Redesigning a minibinder against an HPt domain-containing protein

The target was an HPt domain-containing protein from Imperialibacter.

Target sequence: MNTAVTLEQPKPLNIDFSIYTDDDQEFKKELCLLLVDNVKELHAALQESVQAGNLATFSATCHKVAVSIDMIDDHHVNTLIEKVKDAFYAQHPLLIAQYTSRLSAALLQLVIDIEAEIAMR

Starting binder sequence: SNEVDKEAIEELIEKVKALIEAIEEGIDPEELVERVRELKEDLREEMGDRVRVFEFELEPDVVDPFILKLLKRNSEVALKRLKRELAAAQ

Backbone model:
């Protein structure tokens, strides 16, 4: 069985809140709504950094929302964040365009996945 | 580690209650992070693994509505577990 990209496809629901939620579905929903807000903020910061041609806003926002990103623990998103930073550091226009486009799409998909988790209960 | 006395548990309960109230009143982020760090250390020292909460690292500049809701919930869980331990301590 091919397991490429399995972290994205087989577990869009796999945000582990068990230590925090104590099976409280209303709290889980409230927390997920706040996670969505933070992911959207990161997406907006990425777009601002692309327009500005530097990482200032994106890097500051990555730091601000780090706990949210760590709780989501999406390895695809985490890898793309590092690739975007590397591309900007290298001042490589083609890689910047490639990885910011990929990360933008991944963050928007992440919002969709979290919102789907909320809608299921 | 069943030797936690009732007075120590009661003191921890009061600290957790005070933290919940401070979060609700709009505590300064730098003060919040210091109080959470201190409380985490006190819980670990007095309760060991029996009350494990605040399992993340914080800096003042990351305190936002998500973090505040998470910290308040963690504090409420800690309070529930401490009350359970108090009842058991007799």
């Amino acid at each position: 069985m091919n397991t490429a990209v399995t972290l994205e496809q087989p577990k869009p629901l796999n945000i582990d809140f068990s230590i925090y939620t104590d099976d409280d579905q209303e709290f889980k929903k409230e927390l997920c709504l706040l996670l969505v807000d933070n992911v959207k903020e990161l997406h907006a910061a990425l777009q601002e950094s692309v327009q500005a041609g530097n990482l200032a806003t994106f890097s500051a926002t990555c730091h601000k929302v780090a706990v949210s990103i760590d709780m989501i623990d999406d390895h695809h998103v985490n890898t793309l964040i590092e690739k975007v930073k590397d591309a900007f550091y290298a001042q490589h226009p083609l890689l910047i365009a490639q990885y910011t486009s990929r990360l933008s799409a991944a963050l928007l998909q992440l919002v969709i996945d979290i919102e789907a988790e909320i809608a299921m209960r | 580690s069943n030797e936690v006395d009732k007075e120590a548990i009661e003191e921890l309960i009061e600290k957790v209650k005070a933290l919940i109230e401070a979060i609700e009143e709009g505590i300064d982020p730098e003060e919040l992070v210091e109080r959470v760090r201190e409380l985490k250390e006190d819980l670990r020292e007095e309760m060991g693994d029996r009350v494990r909460v605040f399992e993340f690292e914080l800096e003042p500049d990351v305190v936002d509505p998500f973090i505040l809701k998470l910290l308040k919930r963690n504090s409420e869980v800690a309070l529930k577990r401490l009350k359970r331990e108090l009842a058991a301590a007799q």

All structures and outcomes described here came from computational prediction, not from measurement.

Round 1 made the replacement E57D in a binder loop, where the glutamate only grazed target V67. With aspartate swapped in, the binder was predicted to bind much like the starting design, which remained the running best. D57 had no lasting target contact, and binder E59 lost its hydrogen bond to target H63 while binder D61 packed against that histidine. The original side chain probably contributed little.

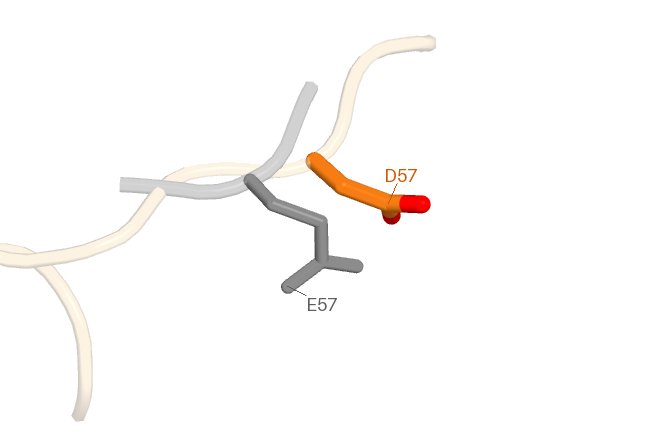
E57D, with no target residue near enough to draw; close-ups show the old side chain in gray, the new in orange and target residues in blue. Dashes in these pictures mark polar contacts in a single prediction; the description keeps to bonds found in a majority of the models.

Round 2 tried L70I in the binder's third helix, where the leucine rested against target Y20 and M71. Predicted binding stayed put, and leucine was retained. Isoleucine kept both contacts and also reached target L31, suggesting that this hydrophobic patch accepted a differently branched side chain.

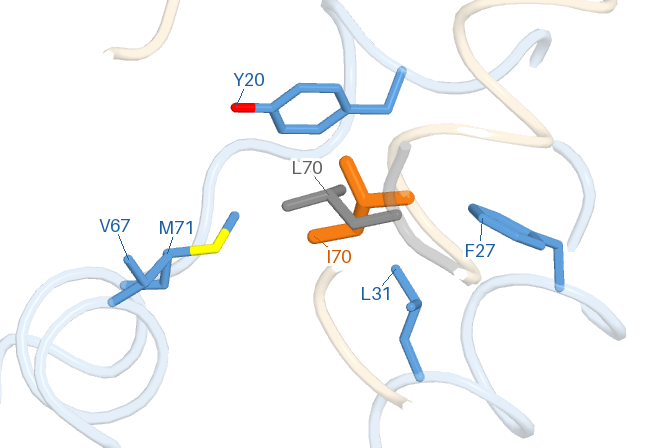
L70I with target Y20, F27, L31, V67 and M71.

Round 3 introduced K69A in the same helix, removing a lysine that lay along target F27, E30 and L34 and formed a salt bridge with E30. The modelled interaction was essentially undisturbed, and the replacement was not kept. Alanine only brushed those residues, and binder R73 lost its hydrogen bonds to the target backbone. The salt bridge was apparently dispensable, as exposed ones often are when water competes for the charges.

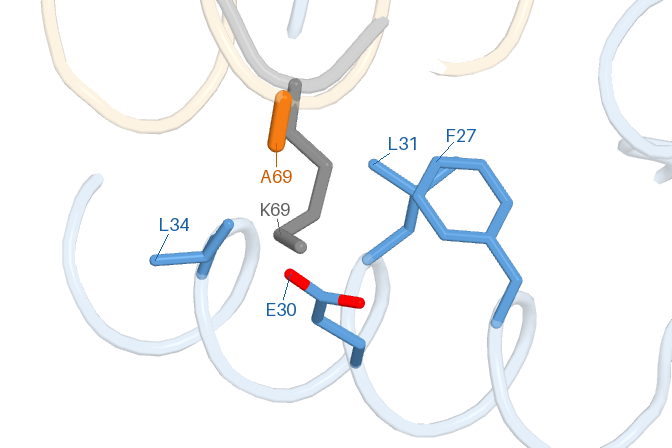
K69A with target F27, E30, L31 and L34.

Round 4 tested K80N farther along the helix, where the lysine paired with target D22. Computed binding held steady versus the running best, which kept its lysine. Asparagine made no stable target contact, so this salt bridge also seemed to add little.

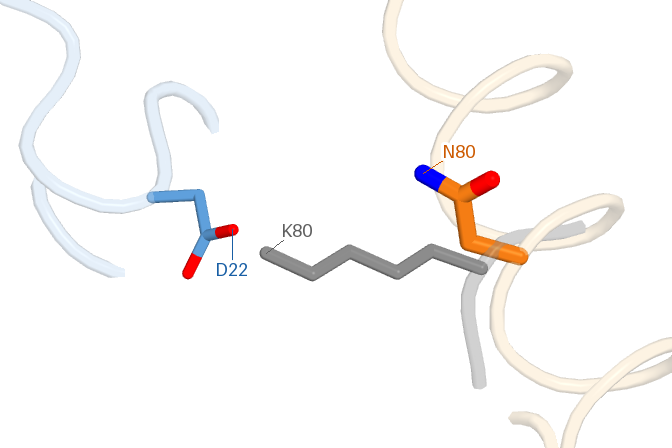
K80N beside target D22.

Round 5 made L70F, at the leucine touching target Y20 and M71. There was reason to expect neither stronger nor weaker binding, and leucine stayed. Phenylalanine held the same partners, although the binder loop lost hydrogen bonds to target H63 and N38. The site appeared to have room for an aromatic ring without rewarding it.

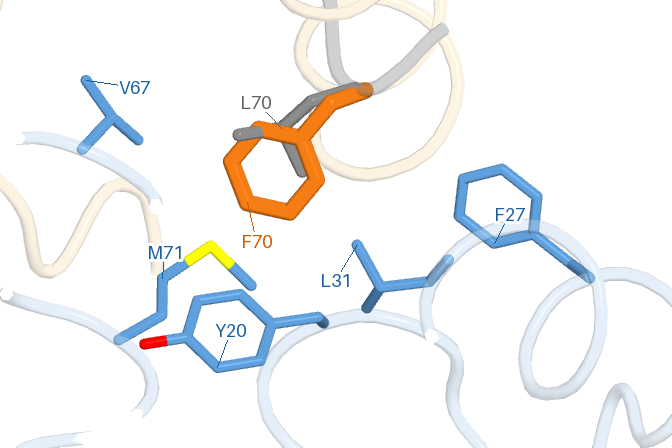
L70F with target Y20, F27, L31, V67 and M71.

Round 6 tried K69M, replacing the lysine that bridged to target E30 and touched F27 and L34. The binder ended up with about the same predicted affinity, leaving the running best unchanged. Methionine covered those target residues and L31 as well, so nonpolar packing may have stood in for the charge pair.

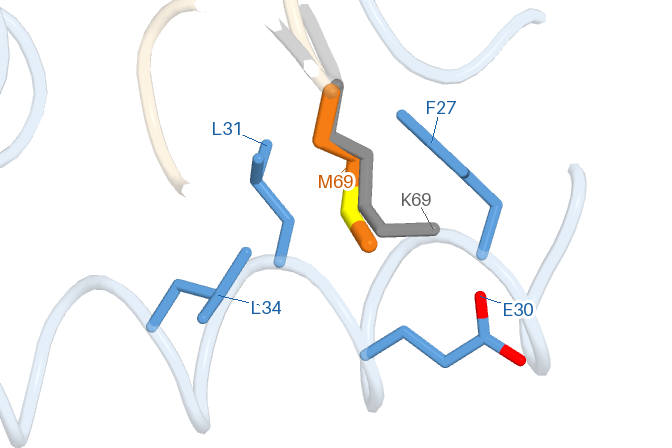
K69M with target F27, E30, L31 and L34.

Round 7 introduced L70E, putting a carboxylate where leucine met target Y20 and M71. Predicted binding went down sharply, and the replacement was discarded. The binder could no longer be placed confidently on the target, so no new contacts could be read. A likely cause was the cost of stripping water from a charge in hydrophobic surroundings.

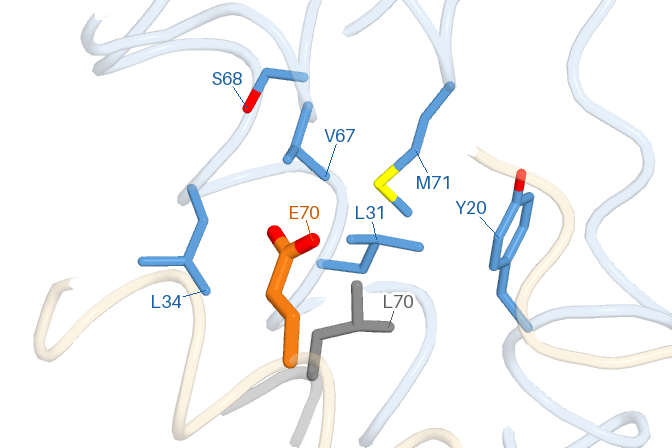
L70E with target Y20, L31, L34, V67, S68 and M71.

Round 8 made L70N, offering a neutral amide in place of leucine's contacts with target Y20 and M71. The modelled interaction was undermined, and leucine again stayed. No reliable pose emerged here either. Since isoleucine and phenylalanine were tolerated, the position probably needed nonpolar bulk, with polarity costly and a negative charge costlier still.

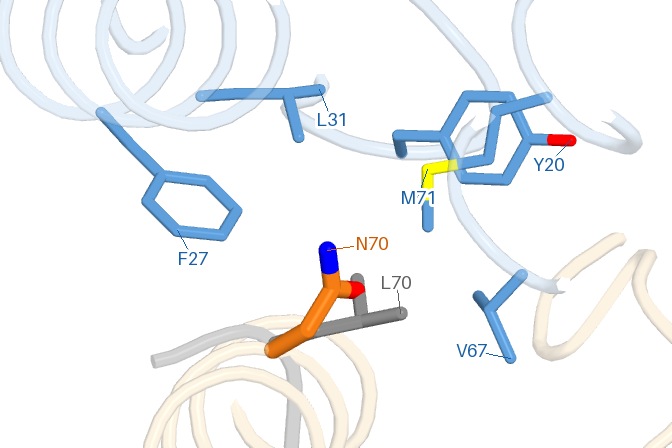
L70N with target Y20, F27, L31, V67 and M71.

Round 9 combined V62L and K69L. The loop valine sat against target H63 and K64, and the helix lysine against target F27, E30 and L34. Expected binding held level with the running best, and neither replacement was adopted. Both leucines preserved the old packing, which perhaps mattered more than the lost salt bridge to target E30 and hydrogen bonds to H63, N38 and the Y20 backbone.

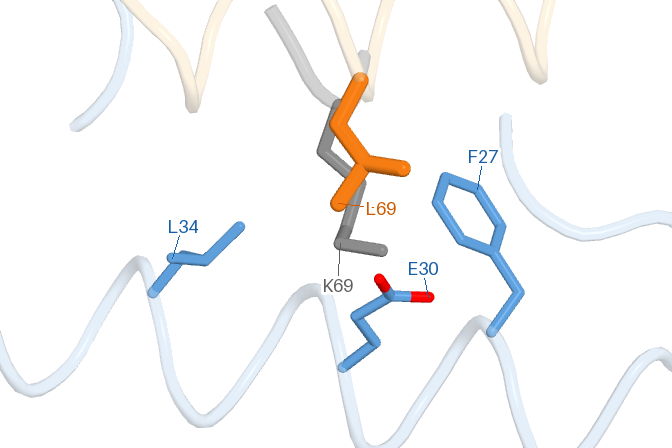
K69L with target F27, E30 and L34.

Round 10 tested N74Q, lengthening a third-helix side chain that leaned on target Y20. The prediction gave reason to expect little change in binding, so asparagine remained. Glutamine still touched that tyrosine, and a longer amide seemed to offer nothing extra.

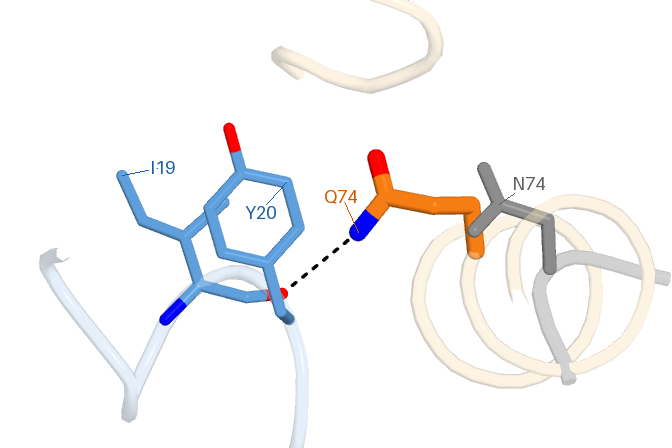
N74Q with target I19 and Y20.

Round 11 made V62I, at the loop valine lying against target H63 and K64. With isoleucine swapped in, the design was predicted to be a stronger binder, and it became the running best. I62 kept the same partners, and binder K69 gained contact with target L31. The contacts did not clearly explain the gain. Isoleucine adds a carbon while preserving valine's branching next to the backbone, which may have suited the loop; leucine, tried only alongside K69L, branches farther out.

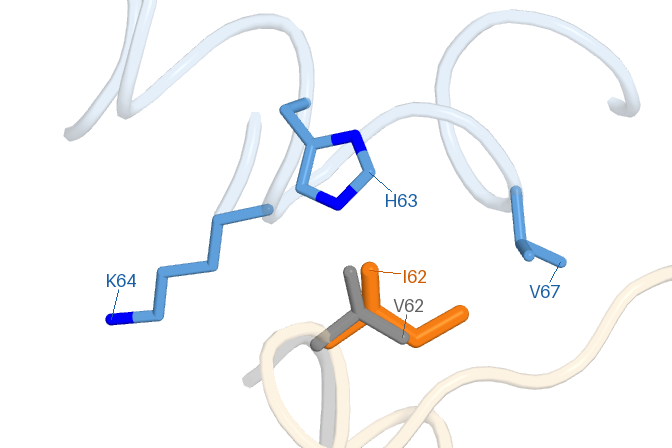
V62I with target H63, K64 and V67.

Round 12 added N74L and R81K, both in the third helix. The asparagine had rested on target Y20, while the arginine scarcely reached target I19. Predicted binding went up greatly, and both replacements joined V62I in the running best. L74 packed against target Y20 and F27, and K81 hydrogen-bonded to the backbone of target S18 and I19 while lying against D22. Plausibly, leucine suited the aromatic rings and lysine's amino group suited the backbone carbonyls, but neither replacement could be credited alone.

The binder also settled into a different pose. Its R52 now met target I19, and its F56 met target D70 and M71, while its contacts from I62 to target K64, D64 to target N38 and F66 to target L31 disappeared.

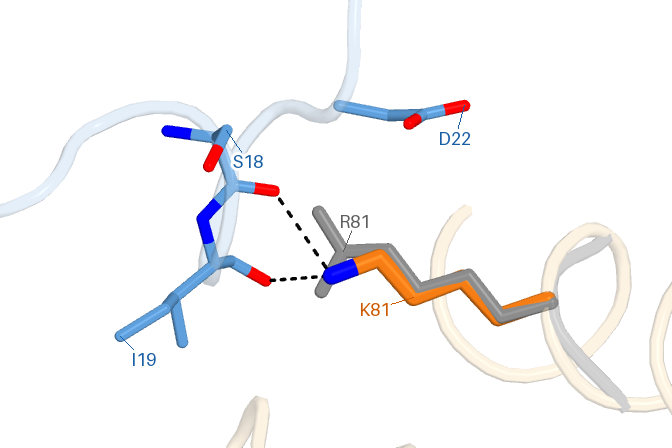
R81K with target S18, I19 and D22, the old binder superimposed on the new pose.

Round 13 paired the loop replacements F56V and L58F. Binder F56 lay across target V67, D70 and M71, whereas L58 only skimmed V67. Due to the pair, the modelled interaction was severely undermined, and both were dropped. V56 kept target V67 and M71 but not D70, and F58 packed against V67. Binder E55 lost target Y20, and the backbone of binder E57 lost its hydrogen bond to target D70. Moving the ring may have unseated the loop, though the two effects were not separated.

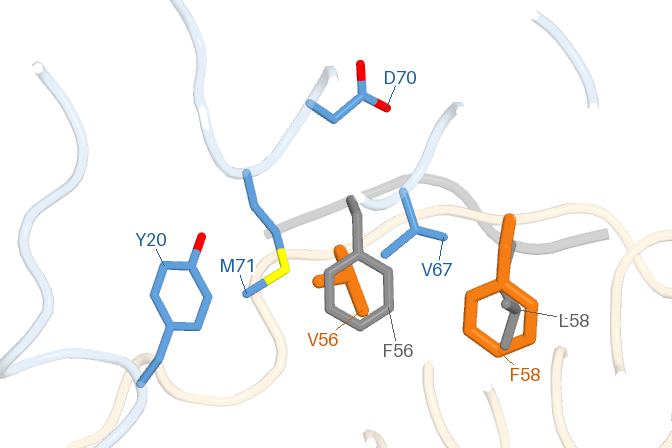
F56V and L58F with target Y20, V67, D70 and M71.

Round 14 combined V53A and R84E. The loop valine lightly touched target I19 and Y20, and the helix arginine formed a salt bridge with target D22. Computed binding deteriorated greatly versus the running best, which stood. A53 made no lasting target contact, E84 placed a negative charge near target D22, and binder K80 lost its bridge to target D23. Repulsion from this acidic loop was a plausible cause, but the alanine may also have contributed.

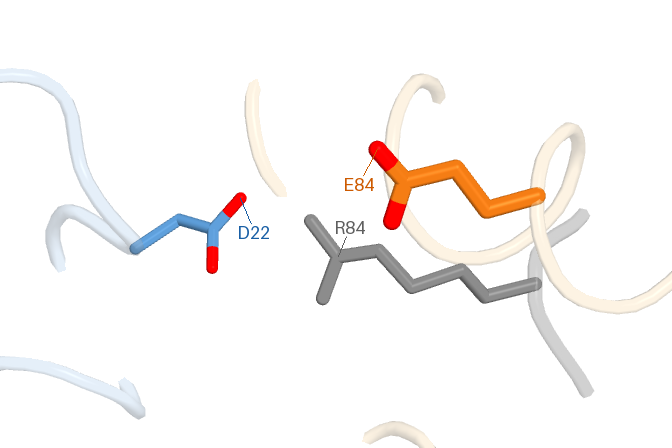
R84E beside target D22.

Round 15 tried V53Y with R73I. The valine grazed target I19 and Y20, while the arginine bridged to target D24 and E30 and lay on F27. There was reason to expect much weaker binding, and neither was kept. Y53 packed against target I19 and Y20, and I73 against target E30 and L34, but the arginine's salt bridges vanished, as did the contacts of binder F56 and E57 with target D70. The new packing apparently could not compensate; either replacement might have been responsible.

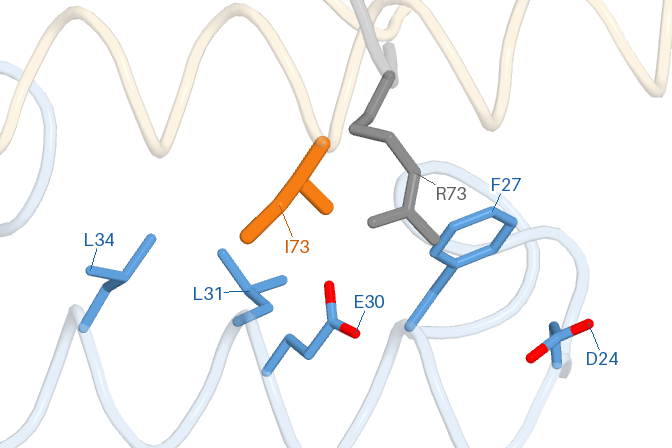
R73I with target D24, F27, E30, L31 and L34.

Round 16 made E55Y, at a loop glutamate resting on target Y20. With tyrosine swapped in, the design ended up a far weaker binder in the prediction and was set aside. Y55 found no stable partner. Binder F54 met target I19 and Y20 instead, while binder R52 lost target I19 and binder F56 and E57 lost target D70. The bulky ring seemed to rearrange the loop.

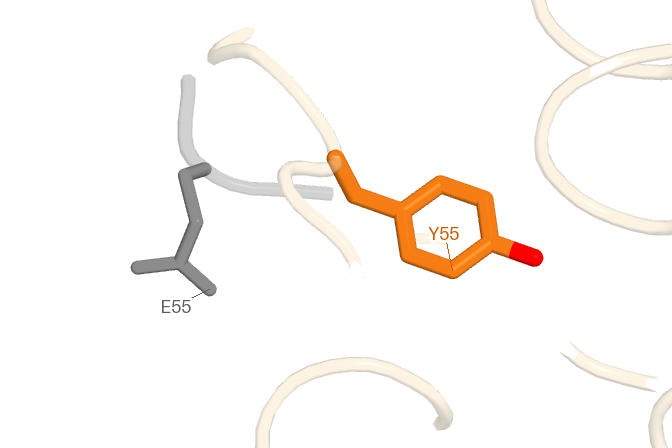
E55Y, the old binder superimposed on the new pose, with no target residue near enough to draw.

Round 17 introduced F66Q in the third helix. This phenylalanine had originally packed among target L31, L34, L35, S68 and M71, but had no persistent target contact in the running best. Predicted binding went up, and F66Q was carried forward. Q66 lay against target L34. A flexible polar side chain may have better suited a position that had moved to the edge of the interface.

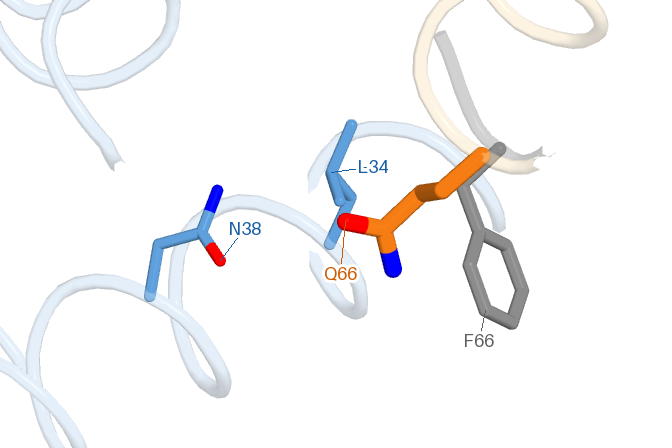
F66Q with target L34 and N38.

Round 18 tested K69R, at a lysine that by then only brushed target E30. The computed interaction was largely undisturbed, and lysine stayed. Arginine made no consistent target contact, supporting the inference that this position mattered little.

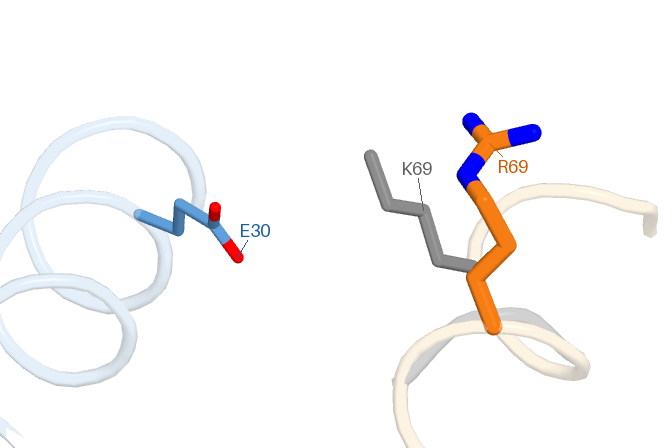
K69R beside target E30.

The best design overall came from round 17. It carried V62I, F66Q, N74L and R81K, and was predicted to bind far more strongly than the start, with a confidently modelled interface.

Final binder sequence: SNEVDKEAIEELIEKVKALIEAIEEGIDPEELVERVRELKEDLREEMGDRVRVFEFELEPDIVDPQILKLLKRLSEVALKKLKRELAAAQ

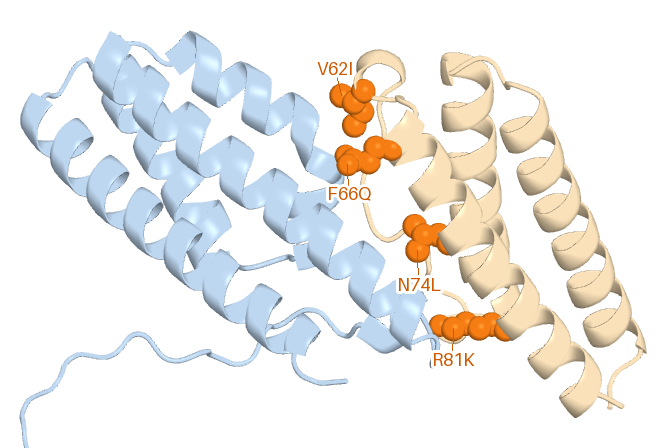
The final complex, with the target in pale blue, the binder in pale orange and side chains that differ from the start as orange spheres.

Against this target, the predictions favored a binder helix presenting nonpolar side chains, L70, L74 and V77, to the patch around target Y20, F27 and L34. In the starting pose, binder position 70 accepted leucine, isoleucine or phenylalanine, but not asparagine or glutamate. Beside that patch, binder R73, K80 and R84 supplied positive charges to target D22, D23, D24 and E30, and binder K81 reached the target backbone. Support for binder positions 73, 74, 81 and 84 came largely from paired replacements, K80 was dispensable in the starting pose, and V77 was never varied.

In the binder loop, the predictions favored isoleucine at 62 against target H63, and keeping E55 on target Y20, F56 across target V67, D70 and M71, and the backbone of residue 57 bonded to target D70. Glutamine suited binder position 66 once the pose had shifted, while position 69 tolerated everything tried. The changes to avoid were polarity in the hydrophobic patch, tyrosine at binder position 55 and, less certainly, shrinking binder F56, removing binder R73 or facing the target's acidic loop with another negative charge.